The target is an SCP2 domain-containing protein from Alphaproteobacteria.

Target sequence: MKFIKNIKKSVNSKTELVNKGKWVTLKFVLGVNEKDFIFTINSGKIVSIEKRKVDTDTGLFKISASLNSWQKHWLHMPPRDFHDLFAMLSKKIVKIEGNILPLMQNLQYFKDIIASIRNDKVND

Starting minibinder: SEFEELFDSEDKDQIYSIAELLYQQYGDNEEKVLETIDGLDYEGYTPEKAEIVKKELYKLYLKFKSQ

Predicted structure:
Amino acid sequence: MKFIKNIKKSVNSKTELVNKGKWVTLKFVLGVNEKDFIFTINSGKIVSIEKRKVDTDTGLFKISASLNSWQKHWLHMPPRDFHDLFAMLSKKIVKIEGNILPLMQNLQYFKDIIASIRNDKVND
Amino acid sequence: SEFEELFDSEDKDQIYSIAELLYQQYGDNEEKVLETIDGLDYEGYTPEKAEIVKKELYKLYLKFKSQ
């Protein structure tokens, strides 16, 4: 899934977004269908995004949804219920699990990095 | 209520979902719930609105806990 890896490029090129997460140093998991991608973050910069190979390779929390749901979230104009991570959570489109404290402390940062590729016309 | 008057339906749904998530993840651990509510990212809210949200989150958490 090439567009998942594009999140790293999109986030790291946005100085204001990296600075918004300057206190964020952790790993979290983004689930896409049955595939898990481990994000390693250091002071708001995404160091790596790696596909999870073993169940013990993990992060502090996991945010997961179907590929179809993430594709709607990343549309230039997302449909209702897919535009915001917590709208998706409210409708059970997204599942969130694990240690949610750092997620809640930096909620807008995590919303912004996940949505960072939204307006990328090159991703047809 | 003050919460009902100051917040739109999207905000209310988000706040409800956060409270449900707090209960799902922390259960009876009120100390952890209060820590998370206090440390939540209130970007975009005035101090007055943030305090209303904190109170509503805890109120909703207690409702989930009591079920």

Every structure and outcome here reflects a computational prediction of the interface, not a laboratory measurement.

Round 1 changes binder Leu21 to Phe and Gly39 to Ala. Leu21, on helix 2, rests against target Ile96, Ile100 and Met104, while Gly39, on helix 3, grazes target Met104 and Gln105. The pair is predicted to make the binder bind better, and both mutations carry forward. Phe21 keeps the leucine's partners and adds target Phe86 and Leu89, and Ala39 settles against target Gln105. Fuller coverage of this hydrophobic patch may outweigh losses elsewhere, including binder Glu20's salt bridge to target Lys92.

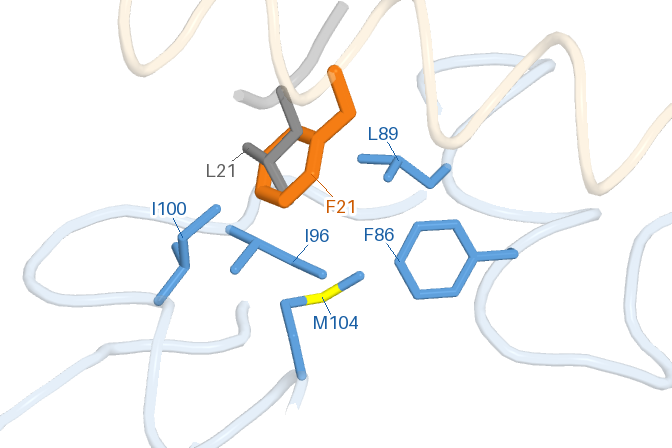
Leu21 to Phe, with the old side chain gray, the new one orange, and target Phe86, Leu89, Ile96, Ile100 and Met104 blue. Only one of the repeated predictions is pictured each time, with dashes for its possible hydrogen bonds; the discussion ignores those that don't recur across predictions.

Round 2 changes Glu10 to Leu and Ile18 to Ala on binder helix 2. Glu10 brushes target His83, and Ile18 leans on target Phe86. This form is predicted to perform far worse than the best design so far and is dropped. It cannot be placed reliably on the target. Alanine may leave Phe86 poorly covered, though either mutation could be responsible.

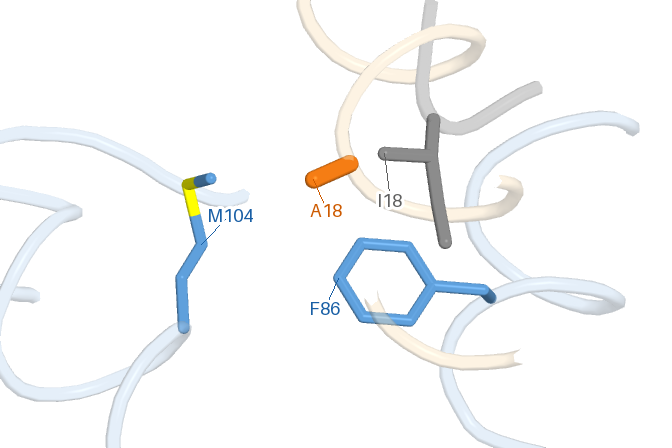
Ile18 to Ala, with target Phe86 and Met104.

Round 3 changes Gln14 to Asp and Gln25 to Val on the same helix. Gln14 hydrogen-bonds to target Lys111, and Gln25 touches target Ile100. With these mutations, the modelled complex seems far more loosely bound, so neither stays. The binding geometry is uncertain, but both replacements are shorter and branch near the backbone, which could cost reach and helix stability.

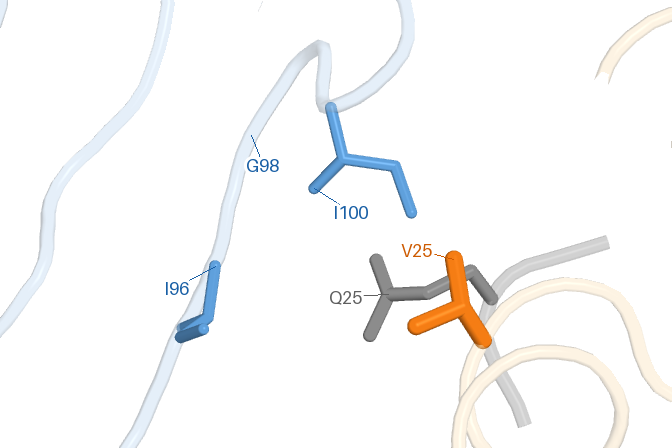
Gln25 to Val, with target Ile96, Gly98 and Ile100.

Round 4 changes binder Gln25 to His, again where it meets target Ile100. Carrying this mutation, the binder forms a predicted interaction far stronger than that of the best design so far, and His25 is kept. It retains Ile100, lies against target Glu97 and hydrogen-bonds to the backbone of target Gly98. A compact ring offering both a flat face and polar nitrogens probably suits this junction of strand and loop.

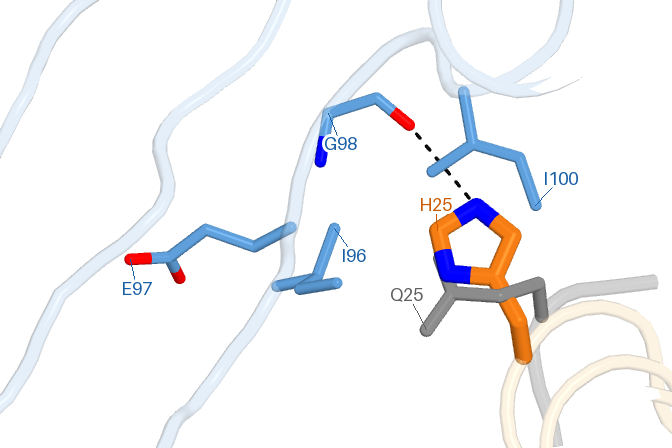
Gln25 to His, with target Ile96, Glu97, Gly98 and Ile100.

Round 5 changes Gln14 to Ile and Tyr26 to Leu on binder helix 2. Gln14 hydrogen-bonds to target Lys111, and Tyr26 contacts target Ile100. Predicted affinity worsens greatly, and the pair is discarded. Ile14 sits against target Asp84, while Leu26 has no lasting target contact. Trading a hydrogen bond for a nonpolar group beside a charge could hurt, as could losing the tyrosine's reach.

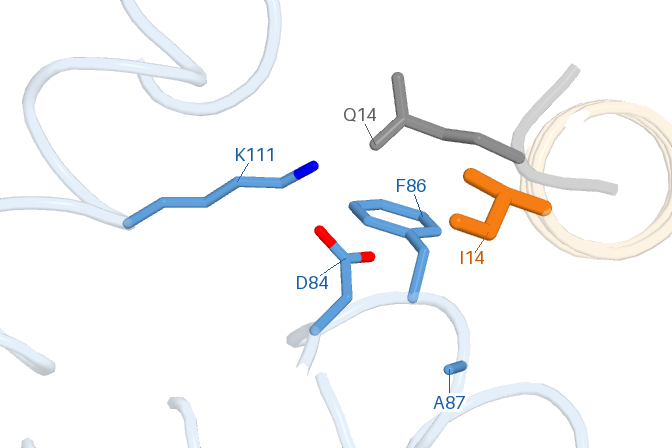
Gln14 to Ile, with target Asp84, Phe86, Ala87 and Lys111.

Round 6 changes binder Leu40 to Met and Val53 to Ala. Leu40, in a loop, touches target Met104, whereas Val53, on helix 4, has no consistent target partner. Together they are predicted to make the binder bind better, and both carry forward. Met40 still meets Met104, and Ala53 gains no partner, so the contacts do not explain the gain. Flexible methionine may fit more comfortably, or Ala53 may alter the binder's own packing.

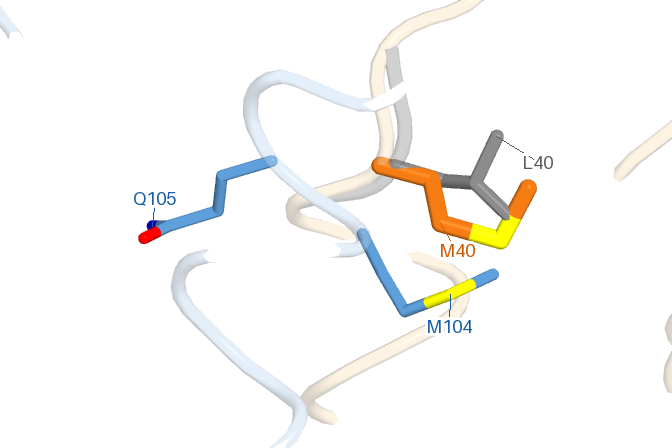
Leu40 to Met, with target Met104 and Gln105.

Round 7 changes binder Phe21 to Leu, its starting identity. The ring currently lies among target Phe86, Leu89, Ile96 and Ile100. The leucine form is predicted to perform worse than the best design so far, so Phe21 stays. Leucine reaches the same residues, and binder Glu20 regains its salt bridge to target Lys92, but binder His25 shifts its hydrogen bond from the backbone of target Gly98 to that of Ile96. The larger ring likely fills the patch better and may help position His25.

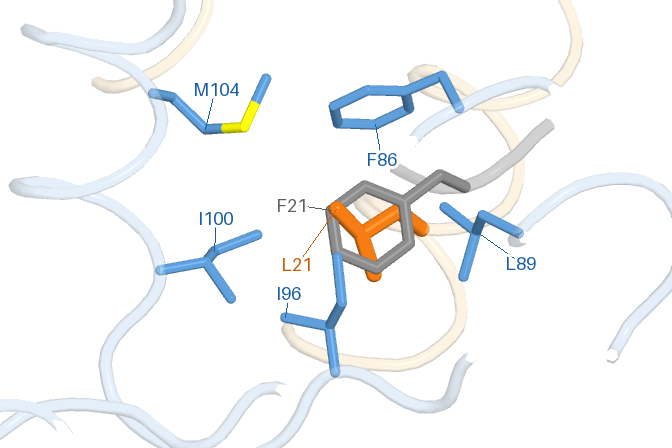
Phe21 to Leu, with target Phe86, Leu89, Ile96, Ile100 and Met104.

Round 8 changes binder His25 to Lys and Met40 to Phe. His25 engages target Glu97, Ile100 and the Gly98 backbone, and Met40 touches target Met104. Carrying both, the binder forms a far weaker computed interaction, and neither is retained. Lys25 keeps the Gly98 bond and Ile100 but loses Glu97, while Phe40 adds target Leu107. Losing the histidine's flat face or forcing a rigid ring into the loop could each be costly.

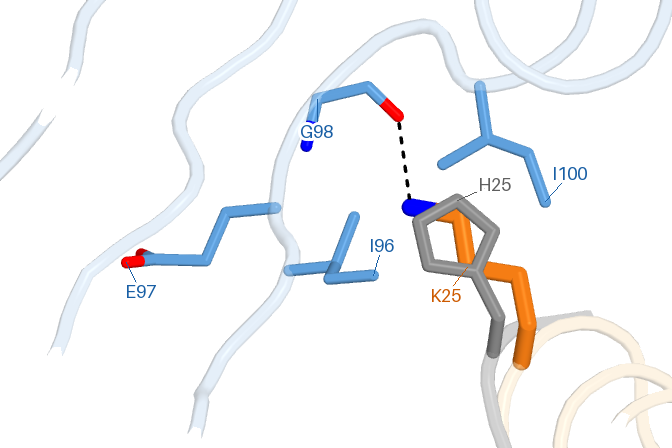
His25 to Lys, with target Ile96, Glu97, Gly98 and Ile100.

Round 9 changes binder His25 to Tyr and Thr36 to Phe. His25 meets target Glu97, Gly98 and Ile100, and Thr36, on helix 3, nestles against target Leu101 and Met104. The modelled complex seems far more loosely bound, and the pair is set aside. No dependable arrangement emerges, though one or both bulky rings may crowd the interface.

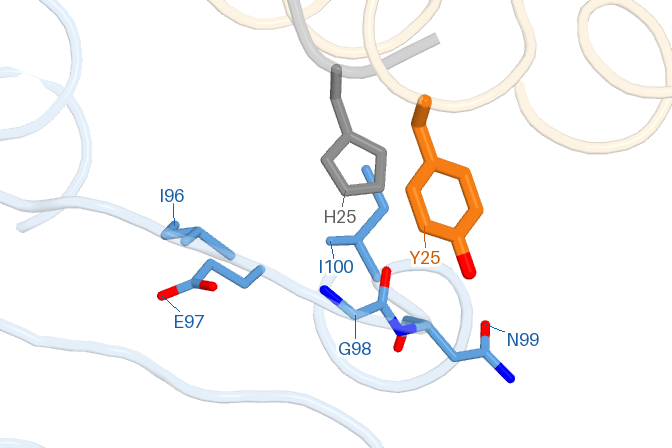
His25 to Tyr, with the target stretch from Ile96 to Ile100.

Round 10 changes binder Thr36 to Tyr and Glu43 to Asn. Thr36 contacts target Leu101 and Met104, while loop residue Glu43 forms a salt bridge with target Lys20 and touches target Gln108. Expected affinity drops sharply, and neither mutation is kept. The binder's placement is again uncertain. Neutral asparagine cannot form the salt bridge, and an aromatic at position 36 may be too large, although neither ring has been tested there alone.

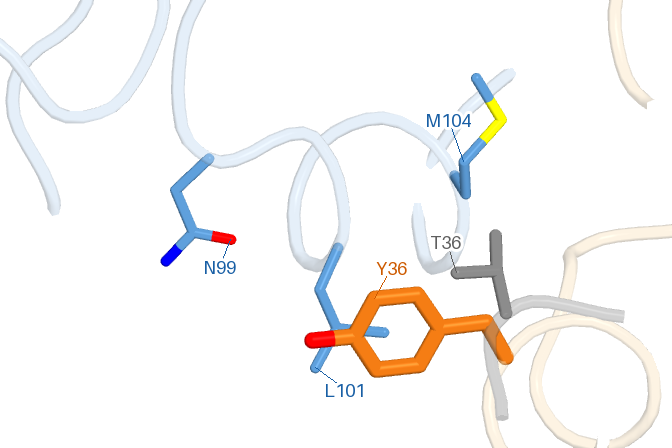
Thr36 to Tyr, with target Asn99, Leu101 and Met104.

Round 11 changes Ile18 to Gln and Glu20 to Ala on binder helix 2. Ile18 lies against target Phe86, and Glu20 hydrogen-bonds to target Ser90. The mutations are predicted to make the binder bind worse and are dropped. Gln18 still touches Phe86, Ala20 loses hold of the target, and binder Gln14 gains a hydrogen bond to target Asp84. That bond apparently cannot offset a polar amide against Phe86, the missing Ser90 bond, or both.

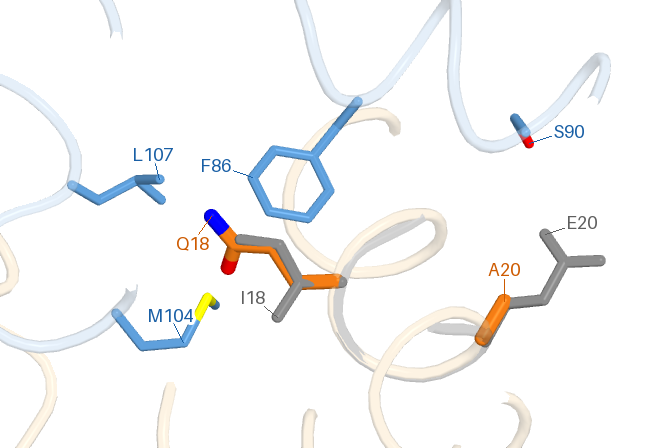
Ile18 to Gln and Glu20 to Ala, with target Phe86, Ser90, Met104 and Leu107.

Round 12 changes Ser17 to Tyr and Phe21 to His on binder helix 2. Both touch target Phe86, and Phe21 also meets target Leu89, Ile96 and Ile100. This form is predicted to perform far worse than the best design so far and goes no further. Tyr17 adds target Ala87 and Ser90, and His21 keeps the phenylalanine's partners, but binder His25 loses target Glu97. A polar ring probably suits the hydrophobic patch poorly, and tyrosine's bulk may also nudge the helix.

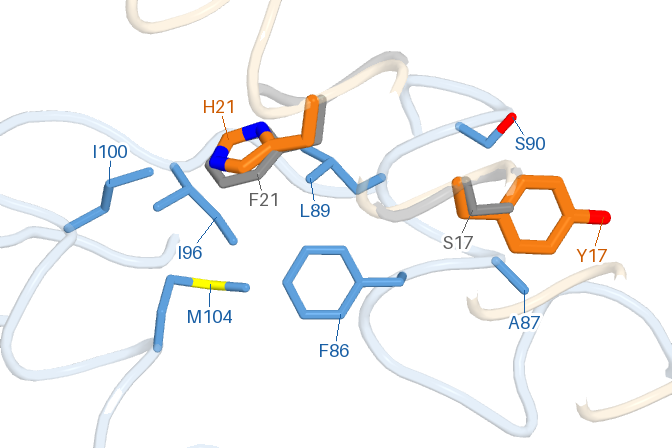
Ser17 to Tyr and Phe21 to His, with target residues including Phe86, Leu89, Ser90, Ile96 and Ile100.

Round 13 changes Asp38 to Glu on binder helix 3, where the aspartate has no persistent target contact. The modelled complex seems about as tightly bound, and Asp38 stays. Glu38 finds no partner either, which plausibly explains why a longer side chain of the same charge matters little.

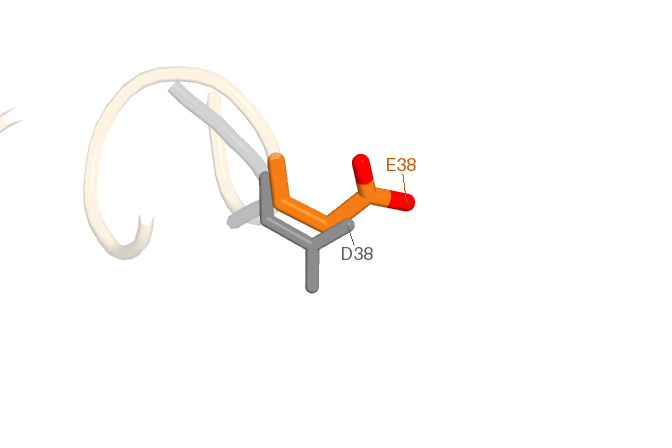
Asp38 to Glu, with no target residue near enough to draw.

Round 14 changes Glu35 to Arg on binder helix 3, where the glutamate skims target Leu101. Carrying arginine, the binder forms a predicted interaction that roughly matches that of the best design so far, and Glu35 stays. Arg35 rests more fully on Leu101, but this position seems peripheral and tolerant of either charge.

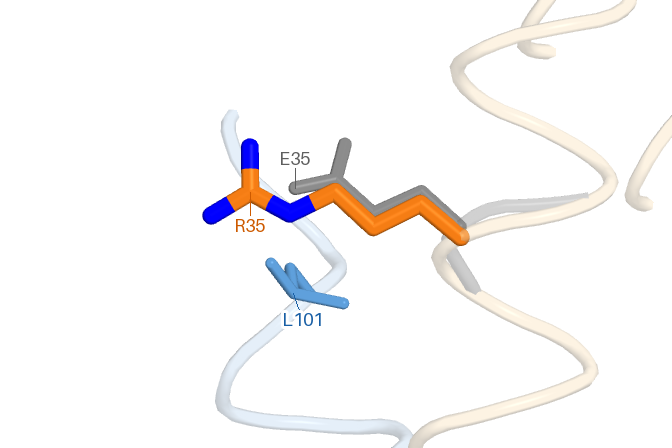
Glu35 to Arg, with target Leu101.

Round 15 changes binder Phe21 to Leu and His25 to Ser. Phe21 covers target Phe86, Leu89, Ile96 and Ile100, and His25 engages target Glu97, Gly98 and Ile100. Computed affinity worsens greatly, and both mutations are discarded. Leu21 gives up Phe86 and Leu89 while picking up target Met104, and Ser25 keeps only Ile100. Binder Glu20 regains its salt bridge to target Lys92, but binder Glu43 loses its own to target Lys20. The smaller side chains likely underfill the site and let the binder shift.

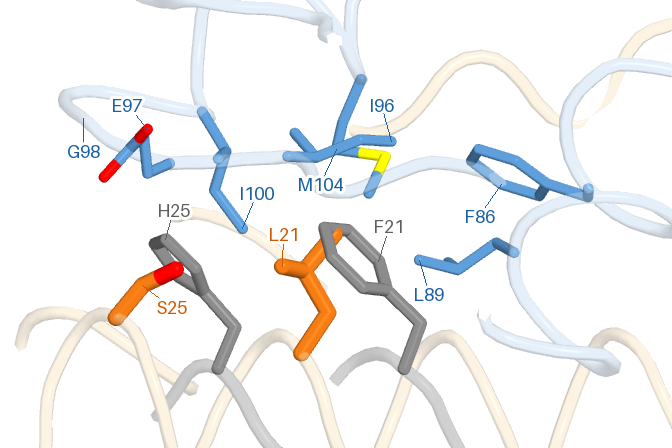
Phe21 to Leu and His25 to Ser, with target residues including Phe86, Leu89, Glu97, Gly98 and Ile100.

Round 16 changes binder Glu35 to Asp and Asp41 to Leu. Glu35 grazes target Leu101. Loop residue Asp41 pairs backbone to backbone with target Met104, lies against target Asn106 and Leu107, and hydrogen-bonds to the backbone of target Leu107 and Gln108. The mutations are predicted to make the binder bind far worse, and neither is kept. Asp35 still grazes Leu101, but Leu41 only brushes target Met104 and Gln105, and binder Glu43 loses its salt bridge. Position 41 is the likelier cause, since leucine's side chain cannot accept hydrogen bonds, though it is not tested alone.

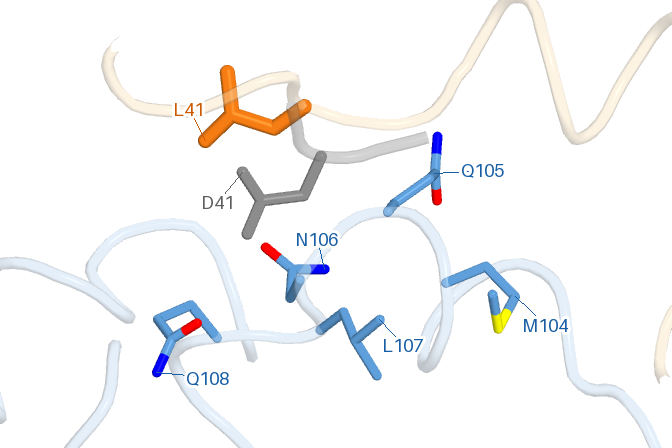
Asp41 to Leu, with the target stretch from Met104 to Gln108.

The best design overall comes from round 6 and is predicted to bind far better than the start. It carries Leu21 to Phe, Gln25 to His, Gly39 to Ala, Leu40 to Met and Val53 to Ala.

Final sequence: SEFEELFDSEDKDQIYSIAEFLYQHYGDNEEKVLETIDAMDYEGYTPEKAEIAKKELYKLYLKFKSQ

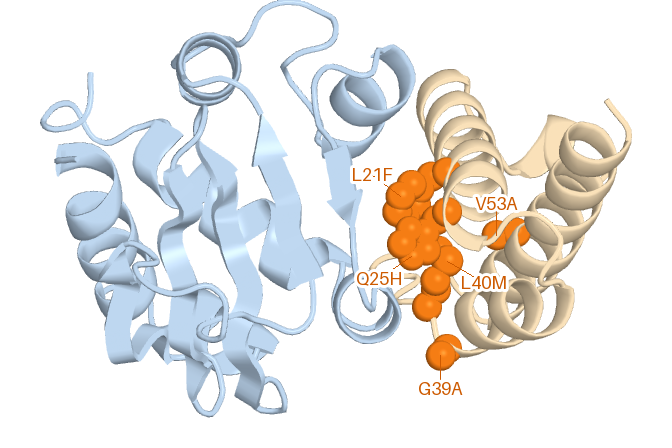
The final complex, with the target pale blue, the binder pale orange and the side chains that differ from the start as orange spheres.

The predictions favor a binder that covers the target's hydrophobic surface and hydrogen-bonds to the backbone at its edges. The clearest preferences, each supported by a single mutation, are phenylalanine at binder position 21, against target Phe86, Leu89, Ile96 and Ile100, and histidine at 25, beside target Glu97 and Gly98.

Paired mutations give more tentative support to binder Ile18 on target Phe86, Tyr26 on target Ile100, and compact Thr36, small Ala39 and flexible Met40 along target Leu101, Met104 and Gln105. They also favor keeping the binder's polar links: Asp41 to the target backbone at Leu107 and Gln108, Glu43 to target Lys20, Glu20 to target Ser90, and Gln14 near target Lys111.

The predictions argue against smaller or polar residues at binder position 21 and against replacing His25, and less directly against aromatics at 36 or 40 and leucine at 41. Glutamate at 38 and arginine at 35 appear tolerated but bring no predicted gain.